Swaps in a minibinder against a bacterial DUF2147 domain-containing protein

Target, the DUF2147 domain-containing protein: MKFKIALLTIFLTMTVGLNTSFAQQNLVEGFWLTQNERSVIETFKCDEGLCGKIHWIIDGGMTSDSENPDINLKNRPLCNLGILWGFSQNPSNPNVWEGGKIYKADDGDTYSATLSVKDANTLFVRGYVGLPIFGKSQTWTRVSPANYPSCGI

Starting binder: SDAVELFATLDIEELVKELKERGYLDGYDVDDEEDEDFRNLVASLRAFKKYYRKTKDRKALRSFLKLQLPR

The predicted pose of the binder on its target:
């Protein structure tokens, strides 16, 4: 006989390895010094898509969520507070993350947001009310966490 | 707040003048005509006036002004 060609099983394993092992877009992840240089935000993948939290706060900076309109939240620490959530990567432009929210601790409000990776070290952050034209943008700069120790330690 | 009532009652040219005089624009370089942030502020104020004229959504106006103005 020849031959049975016992090659039938090869077929099955190839389709599994194909799909999801790529870290397609991780430039949006990292540690970002805000435009005013008063904090560093860590961005990371999460169940909601992309999330971000306060990693470092300048000495003498704000440490409690005191501007929050909910009196039950005013005393919570800003350190490690989640301030970015709900972003989805644009399938036609992988450098753009949209549909998310940003919490601005200095005014206690949550805004709609878009994140755009401008280059390897530059994150363009736009907050807005309703439509994107009703917004304001900042440029955040990638930094090393070795130079900005976590406020939670 | 002051900025909400100023926005609701003044045209854009008078609004910018009053915001400047009251210190709301202290975070902007209003003397540099090429300053992109100030030009974008004025453009946003103008566009939001059109939106507000239709919607009268004061909650959105308050959030918009908090986002744009440092005070």
């Amino acid at each position: 006989m020849k031959f049975k060609i016992a090659l039938l099983t090869i077929f099955l394993t190839m389709t599994v390895g194909l799909n999801t092992s790529f870290a397609q877009q991780n430039l949006v992840e990292g540690f970002w010094l805000t435009q005013n240089e008063r904090s560093v935000i860590e961005t990371f993948k999460c169940d909601e898509g992309l999330c971000g939290k306060i990693h470092w706060i300048i000495d003498g900076g704000m440490t409690s969520d005191s501007e929050n309109p909910d009196i039950n939240l005013k005393n919570r620490p800003l350190c490690n507070l989640g301030i970015l959530w709900g972003f989805s990567q644009n399938p036609s432009n992988p450098n753009v993350w949209e549909g998310g929210k940003i919490y601005k601790a200095d005014d206690g409000d949550t805004y709609s947001a878009t994140l755009s990776v401008k280059d390897a070290n530059t994150l363009f952050v736009r907050g807005y009310v309703g439509l994107p034209i009703f917004g304001k943008s900042q440029t955040w700069t990638r930094v090393s966490p070795a130079n900005y120790p976590s406020c939670g330690i | 707040s002051d900025a909400v009532e100023l926005f609701a009652t003044l045209d854009i040219e008078e609004l910018v003048k009053e915001l400047k005089e009251r210190g709301y624009l202290d975070g902007y370089d209003v003397d540099d005509e090429e300053d992109e942030d100030f030009r974008n502020l004025v453009a946003s104020l103008r566009a939001f006036k059109k939106y507000y004229r239709k919607t009268k959504d004061r909650k959105a106006l308050r959030s918009f002004l908090k986002l744009q103005l440092p005070r």

All structures and binding outcomes here were computed, not measured.

Step 1. The binder variant carrying Glu36 to Asp and Ser63 to Asp was predicted to lose affinity. Position 36, in helix 3, had no lasting contact with the target in either form. Ser63, in helix 4, had made a backbone hydrogen bond to target Tyr111. Aspartate lost that bond and sat near target Asp109, so charge repulsion was the likely cost. The starting design remained the current lead.

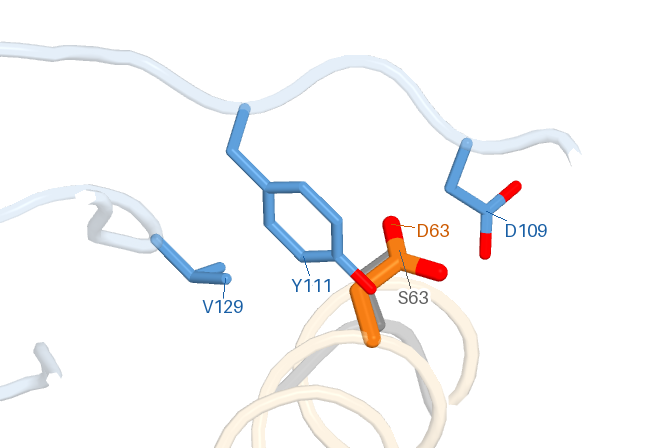
Binder Ser63 to Asp beside target Asp109, Tyr111 and Val129, with the old side chain gray, the new one orange and target residues blue. Only one of the repeated predictions is pictured each time, with dashes for its possible hydrogen bonds; a bond that most other predictions lack is treated as absent in the text.

Step 2. Once Ser44 to Phe and Tyr51 to Arg were made in helix 3, the predicted interaction was severely undermined. Ser44 had hydrogen-bonded to the backbone of target Ile133, and Tyr51 had rested against target Phe134. The variant could not be placed reliably, so its contacts were unknown. Losing a hydrogen-bonding side chain or putting a charge beside a hydrophobic loop could each have hurt. Both swaps were dropped.

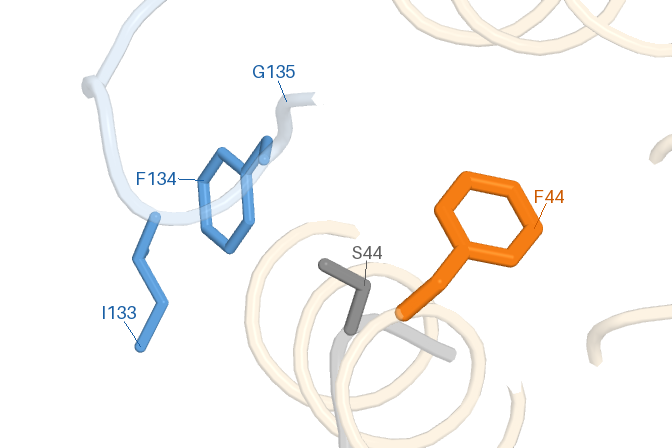
Binder Ser44 to Phe, laid onto the earlier design's pose, with target Ile133, Phe134 and Gly135.

Step 3. Asp2 to Glu with Ser63 to Lys strengthened predicted binding. Position 2, in helix 1, had no steady contact before or after. Lys63 kept the backbone hydrogen bond to target Tyr111, added one to the backbone of target Thr110, and lay along the target's Asp109, Tyr111 and Val129. Its long aliphatic stem and positive tip probably suited this partly greasy, partly acidic patch. Both swaps entered the current lead.

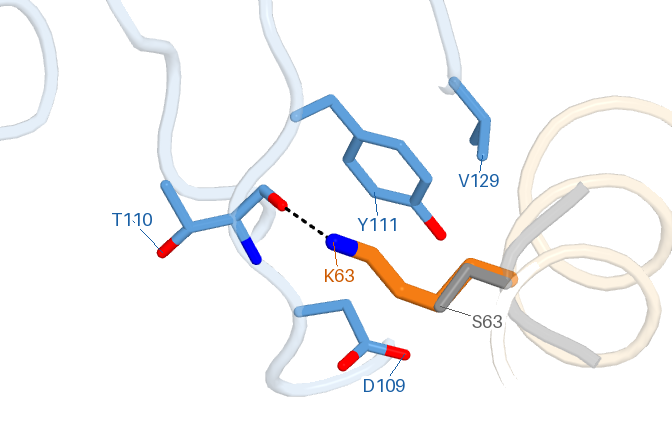
Binder Ser63 to Lys with target Asp109, Thr110, Tyr111 and Val129.

Step 4. The Phe48 to Met variant kept about the same predicted affinity. Both side chains reached from helix 3 to target Phe134, which suggested that a flexible hydrophobic group could stand in for the ring. The current lead retained Phe48.

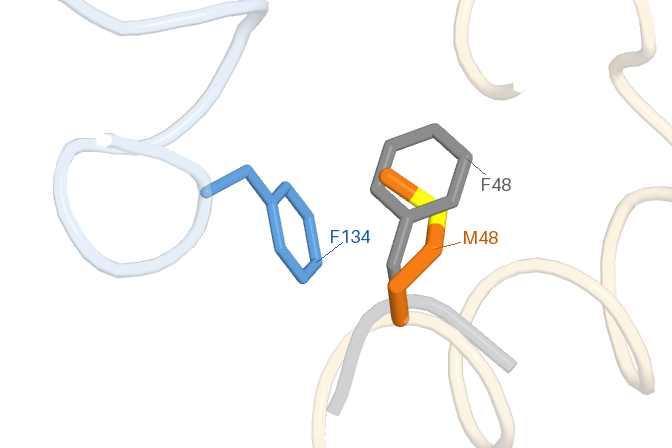
Binder Phe48 to Met beside target Phe134.

Step 5. With Leu67 changed to Tyr in helix 4, the modelled interaction was much weaker. Leucine had nestled among the target's Tyr111, Tyr128, Gly135 and Lys136. Tyrosine gave up Tyr128 and Gly135, reached target Lys104 and Gly127, and hydrogen-bonded to the backbones of Gly127 and Lys136. Binder Gln68 also gained a bond to the backbone of target Phe134. The new bonds apparently could not make up for the fit of leucine, which stayed.

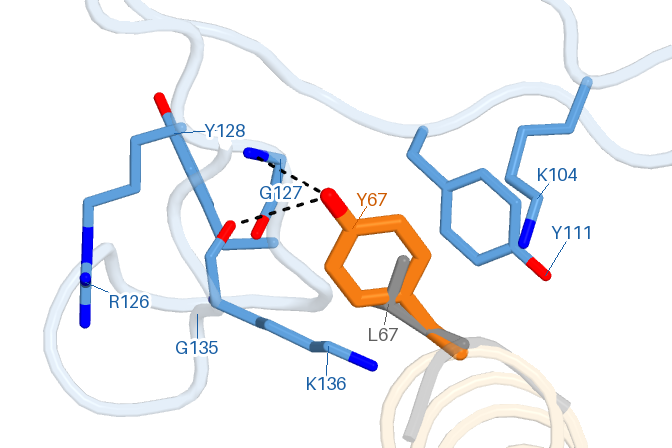
Binder Leu67 to Tyr among target Lys104, Tyr111, Arg126, Gly127, Tyr128, Gly135 and Lys136.

Step 6. Phe64 to Tyr with Leu67 to Ala greatly weakened predicted binding. In helix 4, Tyr64 kept the contact with target Phe134 and added target Val129, while binder Tyr51 picked up target Leu131. Ala67 still touched target Tyr111 and made a backbone hydrogen bond to target Lys136, but no longer reached Tyr128 or Gly135. Binder Gln68 lost its bond to target Gly135 too. The underfilled leucine site was the likelier culprit, and neither swap was kept.

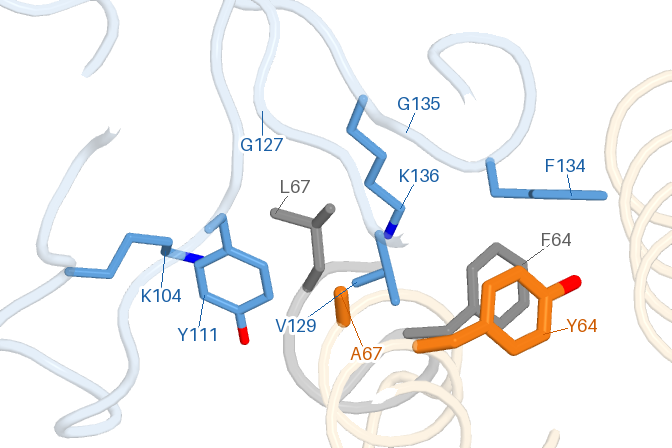
Binder Leu67 to Ala and Phe64 to Tyr with target Lys104, Tyr111, Gly127, Val129, Phe134, Gly135 and Lys136.

Step 7. The variant with Lys63 to Arg and Leu67 to Arg suffered a large loss of predicted affinity. No trustworthy pose emerged to compare with the old contacts around target Tyr111. Arg67 would have brought a positive charge into leucine's site, near target Lys104 and Lys136, which seemed more disruptive than exchanging one basic residue for another at 63. The current lead stood.

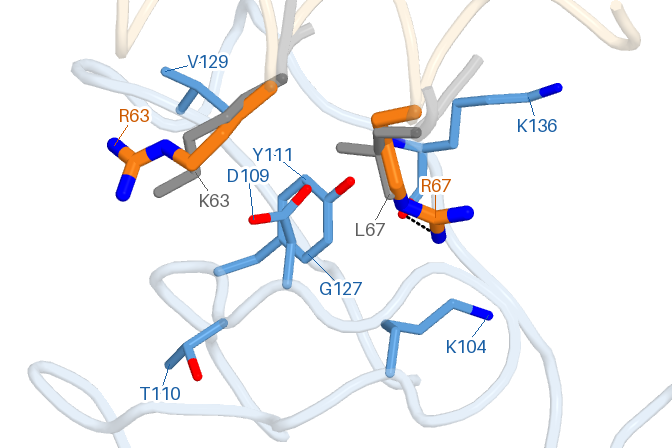
Binder Leu67 to Arg and Lys63 to Arg with target Lys104, Asp109, Thr110, Tyr111, Gly127, Val129 and Lys136.

Step 8. After Gln68 to Asn and Arg71 to Ser, the computed interaction was weaker. Gln68, in helix 4, had hydrogen-bonded to the backbone of target Gly135. Asparagine, a methylene shorter, only grazed the target's Phe134, Gly135 and Lys136, and binder Leu67 lost touch with Lys136. The terminal residue 71 held no steady contact either way, so lost reach at 68 was the simpler explanation. Both swaps were discarded.

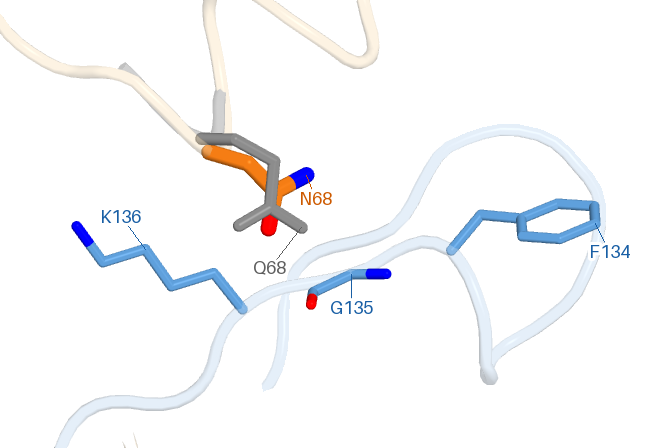
Binder Gln68 to Asn beside target Phe134, Gly135 and Lys136.

Step 9. Ser44 to Asn with Gln68 to Asn weakened predicted binding. Asn44 traded serine's hydrogen bond to the backbone of target Ile133 for one to target Gly135. Asn68 again fell short of making a bond, and binder Lys63 slipped off target Asp109. The repeat cast suspicion on Asn68 but left the effect of Asn44 unresolved. The current lead was unchanged.

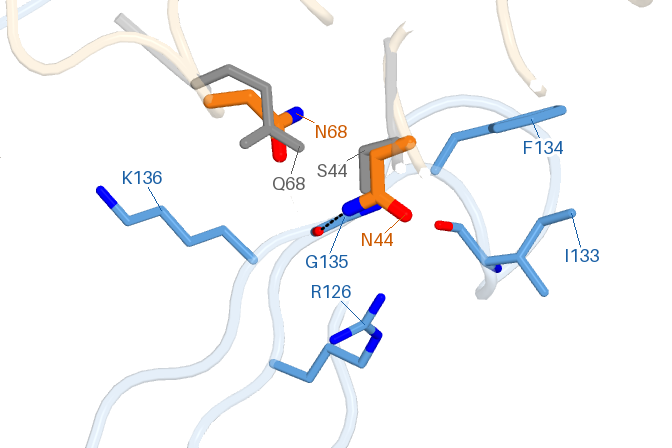
Binder Gln68 to Asn and Ser44 to Asn with target Arg126, Ile133, Phe134, Gly135 and Lys136.

Step 10. The variant with Leu67 to Ala alone lost a great deal of predicted affinity. Its position on the target was uncertain, but a methyl group could hardly span the target's Tyr111, Tyr128, Gly135 and Lys136 as leucine had. This swap was thus sufficient for a loss like that in step 6, without establishing whether Tyr64 was harmless. Leu67 stayed.

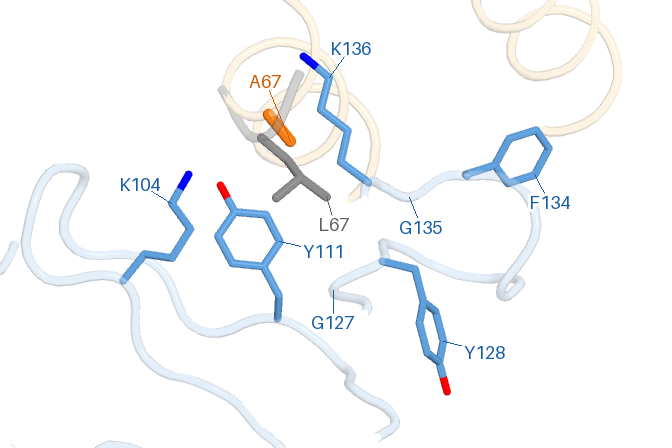
Binder Leu67 to Ala among target Lys104, Tyr111, Gly127, Tyr128, Phe134, Gly135 and Lys136.

Step 11. Once Glu2 to Asp and Lys63 to Asp were made, the predicted interaction was badly undermined. Position 2 again had no stable contact. Asp63 still touched target Val129, but lost lysine's hydrogen bonds to target Thr110 and Tyr111 and set its negative charge near target Asp109. As in step 1, this patch appeared to reject an acid, and the current lead held.

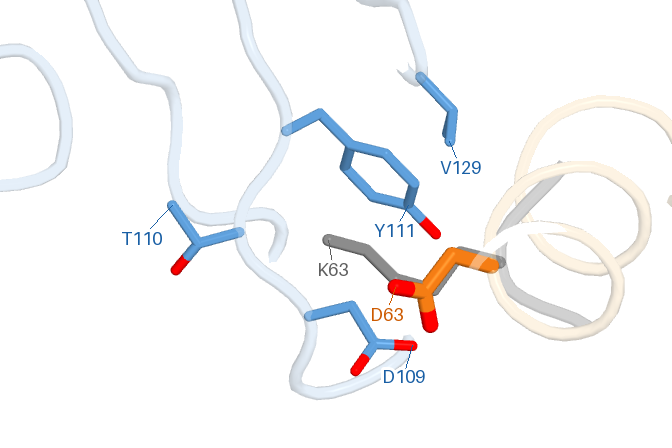
Binder Lys63 to Asp with target Asp109, Thr110, Tyr111 and Val129.

Step 12. Ser44 to Gln strengthened predicted binding. Serine had bonded to the backbone of target Ile133 and asparagine to that of target Gly135, but glutamine reached both and also leaned against the intervening Phe134. Its extra length probably let it bridge this stretch of backbone. Elsewhere, binder Tyr51 gained target Leu131, while binder Lys63 lost its close contact with target Asp109. This variant became the current lead.

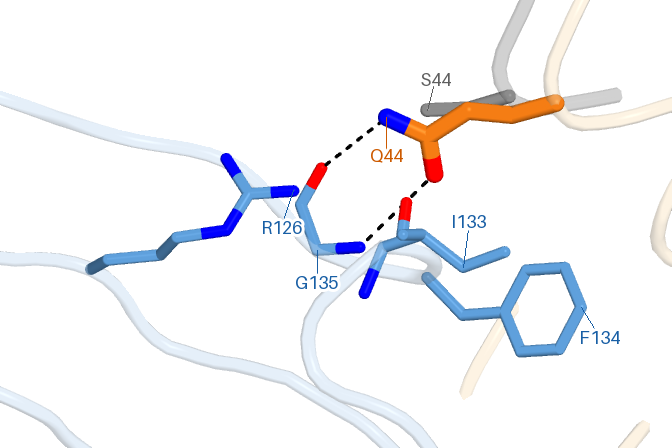
Binder Ser44 to Gln with target Arg126, Ile133, Phe134 and Gly135.

Step 13. The variant with Ala47 to Glu and Gln68 to Met gained predicted affinity. Glu47, in helix 3, touched target Phe134 just as alanine had. Met68 gave up the hydrogen bond to target Gly135 and instead lay against Gly135 and Lys136. Together with the asparagine results, this suggested that reach mattered more at 68 than polarity, though the gain could not be assigned to either swap. Both joined the current lead.

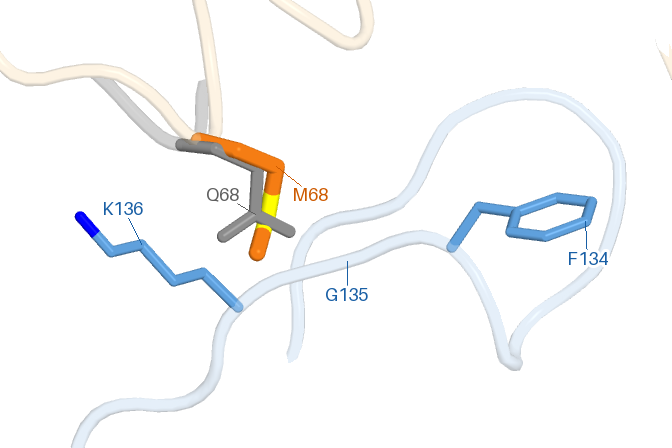
Binder Gln68 to Met beside target Phe134, Gly135 and Lys136.

Step 14. With Phe48 to Met and Ala60 to Leu, the modelled interaction was roughly preserved. Met48 again met target Phe134, and Leu60, in helix 4, settled against target Val129, which alanine had only brushed. Binder Lys63 regained target Asp109, but binder Leu67 lost target Tyr128. These shifts may have cancelled out, and neither swap was adopted.

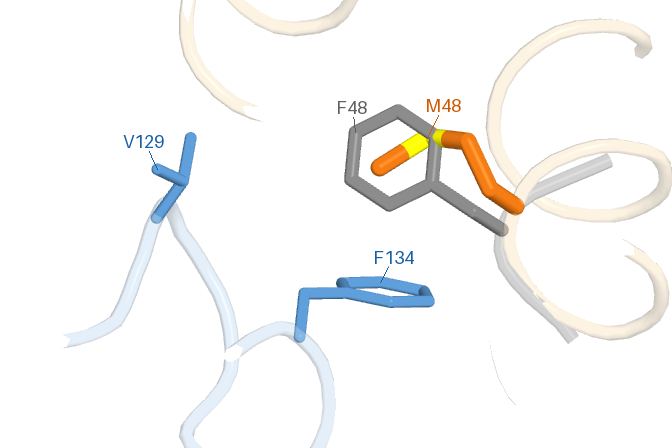
Binder Phe48 to Met with target Val129 and Phe134.

Step 15. Glu47 to Ala with Phe48 to Met weakened predicted binding. Both positions still touched target Phe134, though binder Leu67 again lost target Tyr128. Since Met48 had been tolerated in steps 4 and 14, the result hinted that Glu47 was contributing, but its contacts did not show how. The current lead kept Glu47 and Phe48.

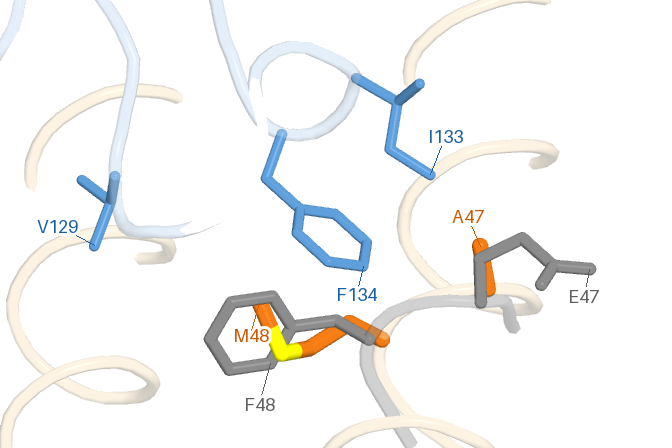
Binder Glu47 to Ala and Phe48 to Met with target Val129, Ile133 and Phe134.

Step 16. The Asp37 to Glu variant essentially kept its predicted affinity. Neither acid made a lasting contact with the target from this part of helix 3, and the swap was not carried forward.

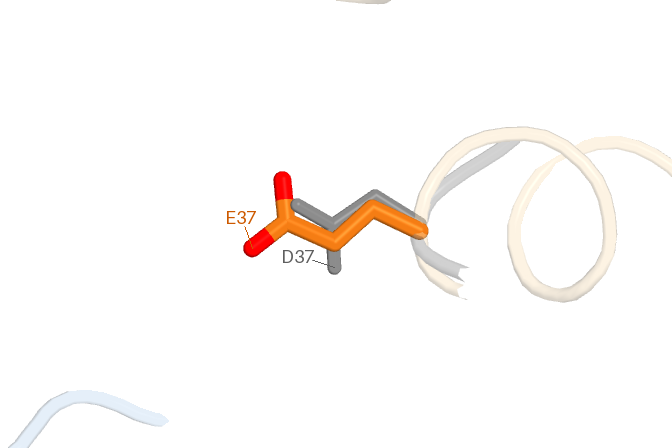
Binder Asp37 to Glu, with no target residue close enough to be drawn.

The best design was the one from step 13, carrying Asp2 to Glu, Ser44 to Gln, Ala47 to Glu, Ser63 to Lys and Gln68 to Met. It was predicted to bind far better than the starting design, and its interface was modelled with confidence.

Final binder: SEAVELFATLDIEELVKELKERGYLDGYDVDDEEDEDFRNLVAQLREFKKYYRKTKDRKALRKFLKLMLPR

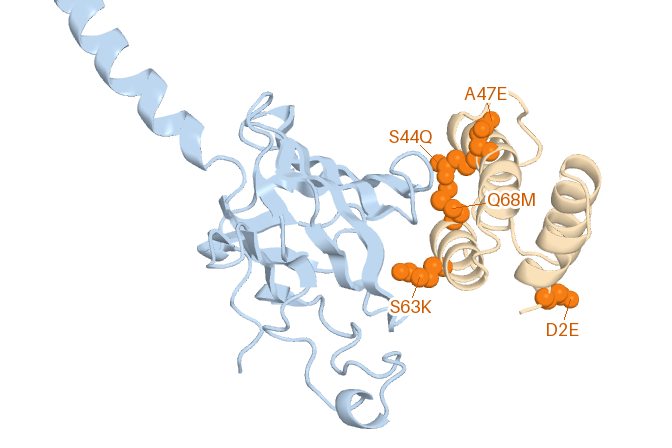
The whole final complex, with the target pale blue, the binder pale orange and side chains that differ from the start as orange spheres.

For this target, the predictions favor a binder that surrounds the loop residue Phe134 and covers the neighbouring strands. Binder Phe48, Tyr51 and Phe64 supplied the hydrophobic surface for that loop, with methionine an acceptable alternative at 48. Position 44 did best with glutamine, long and polar enough to bond to the backbone of both target Ile133 and Gly135. Glutamate was tentatively preferred at 47.

On helix 4, the predictions favor leucine at 67, set among target Tyr111, Tyr128, Gly135 and Lys136, and a long side chain such as methionine at 68. They favor lysine at 63, lying along target Tyr111 and bonding to the backbone of target Thr110. Binder Lys66, never varied, met target Asp107 and formed a salt bridge with target Asp109. The models argue against an acid at 63, asparagine at 68, the pairing of Phe44 with Arg51, and above all alanine, tyrosine or probably arginine in place of Leu67.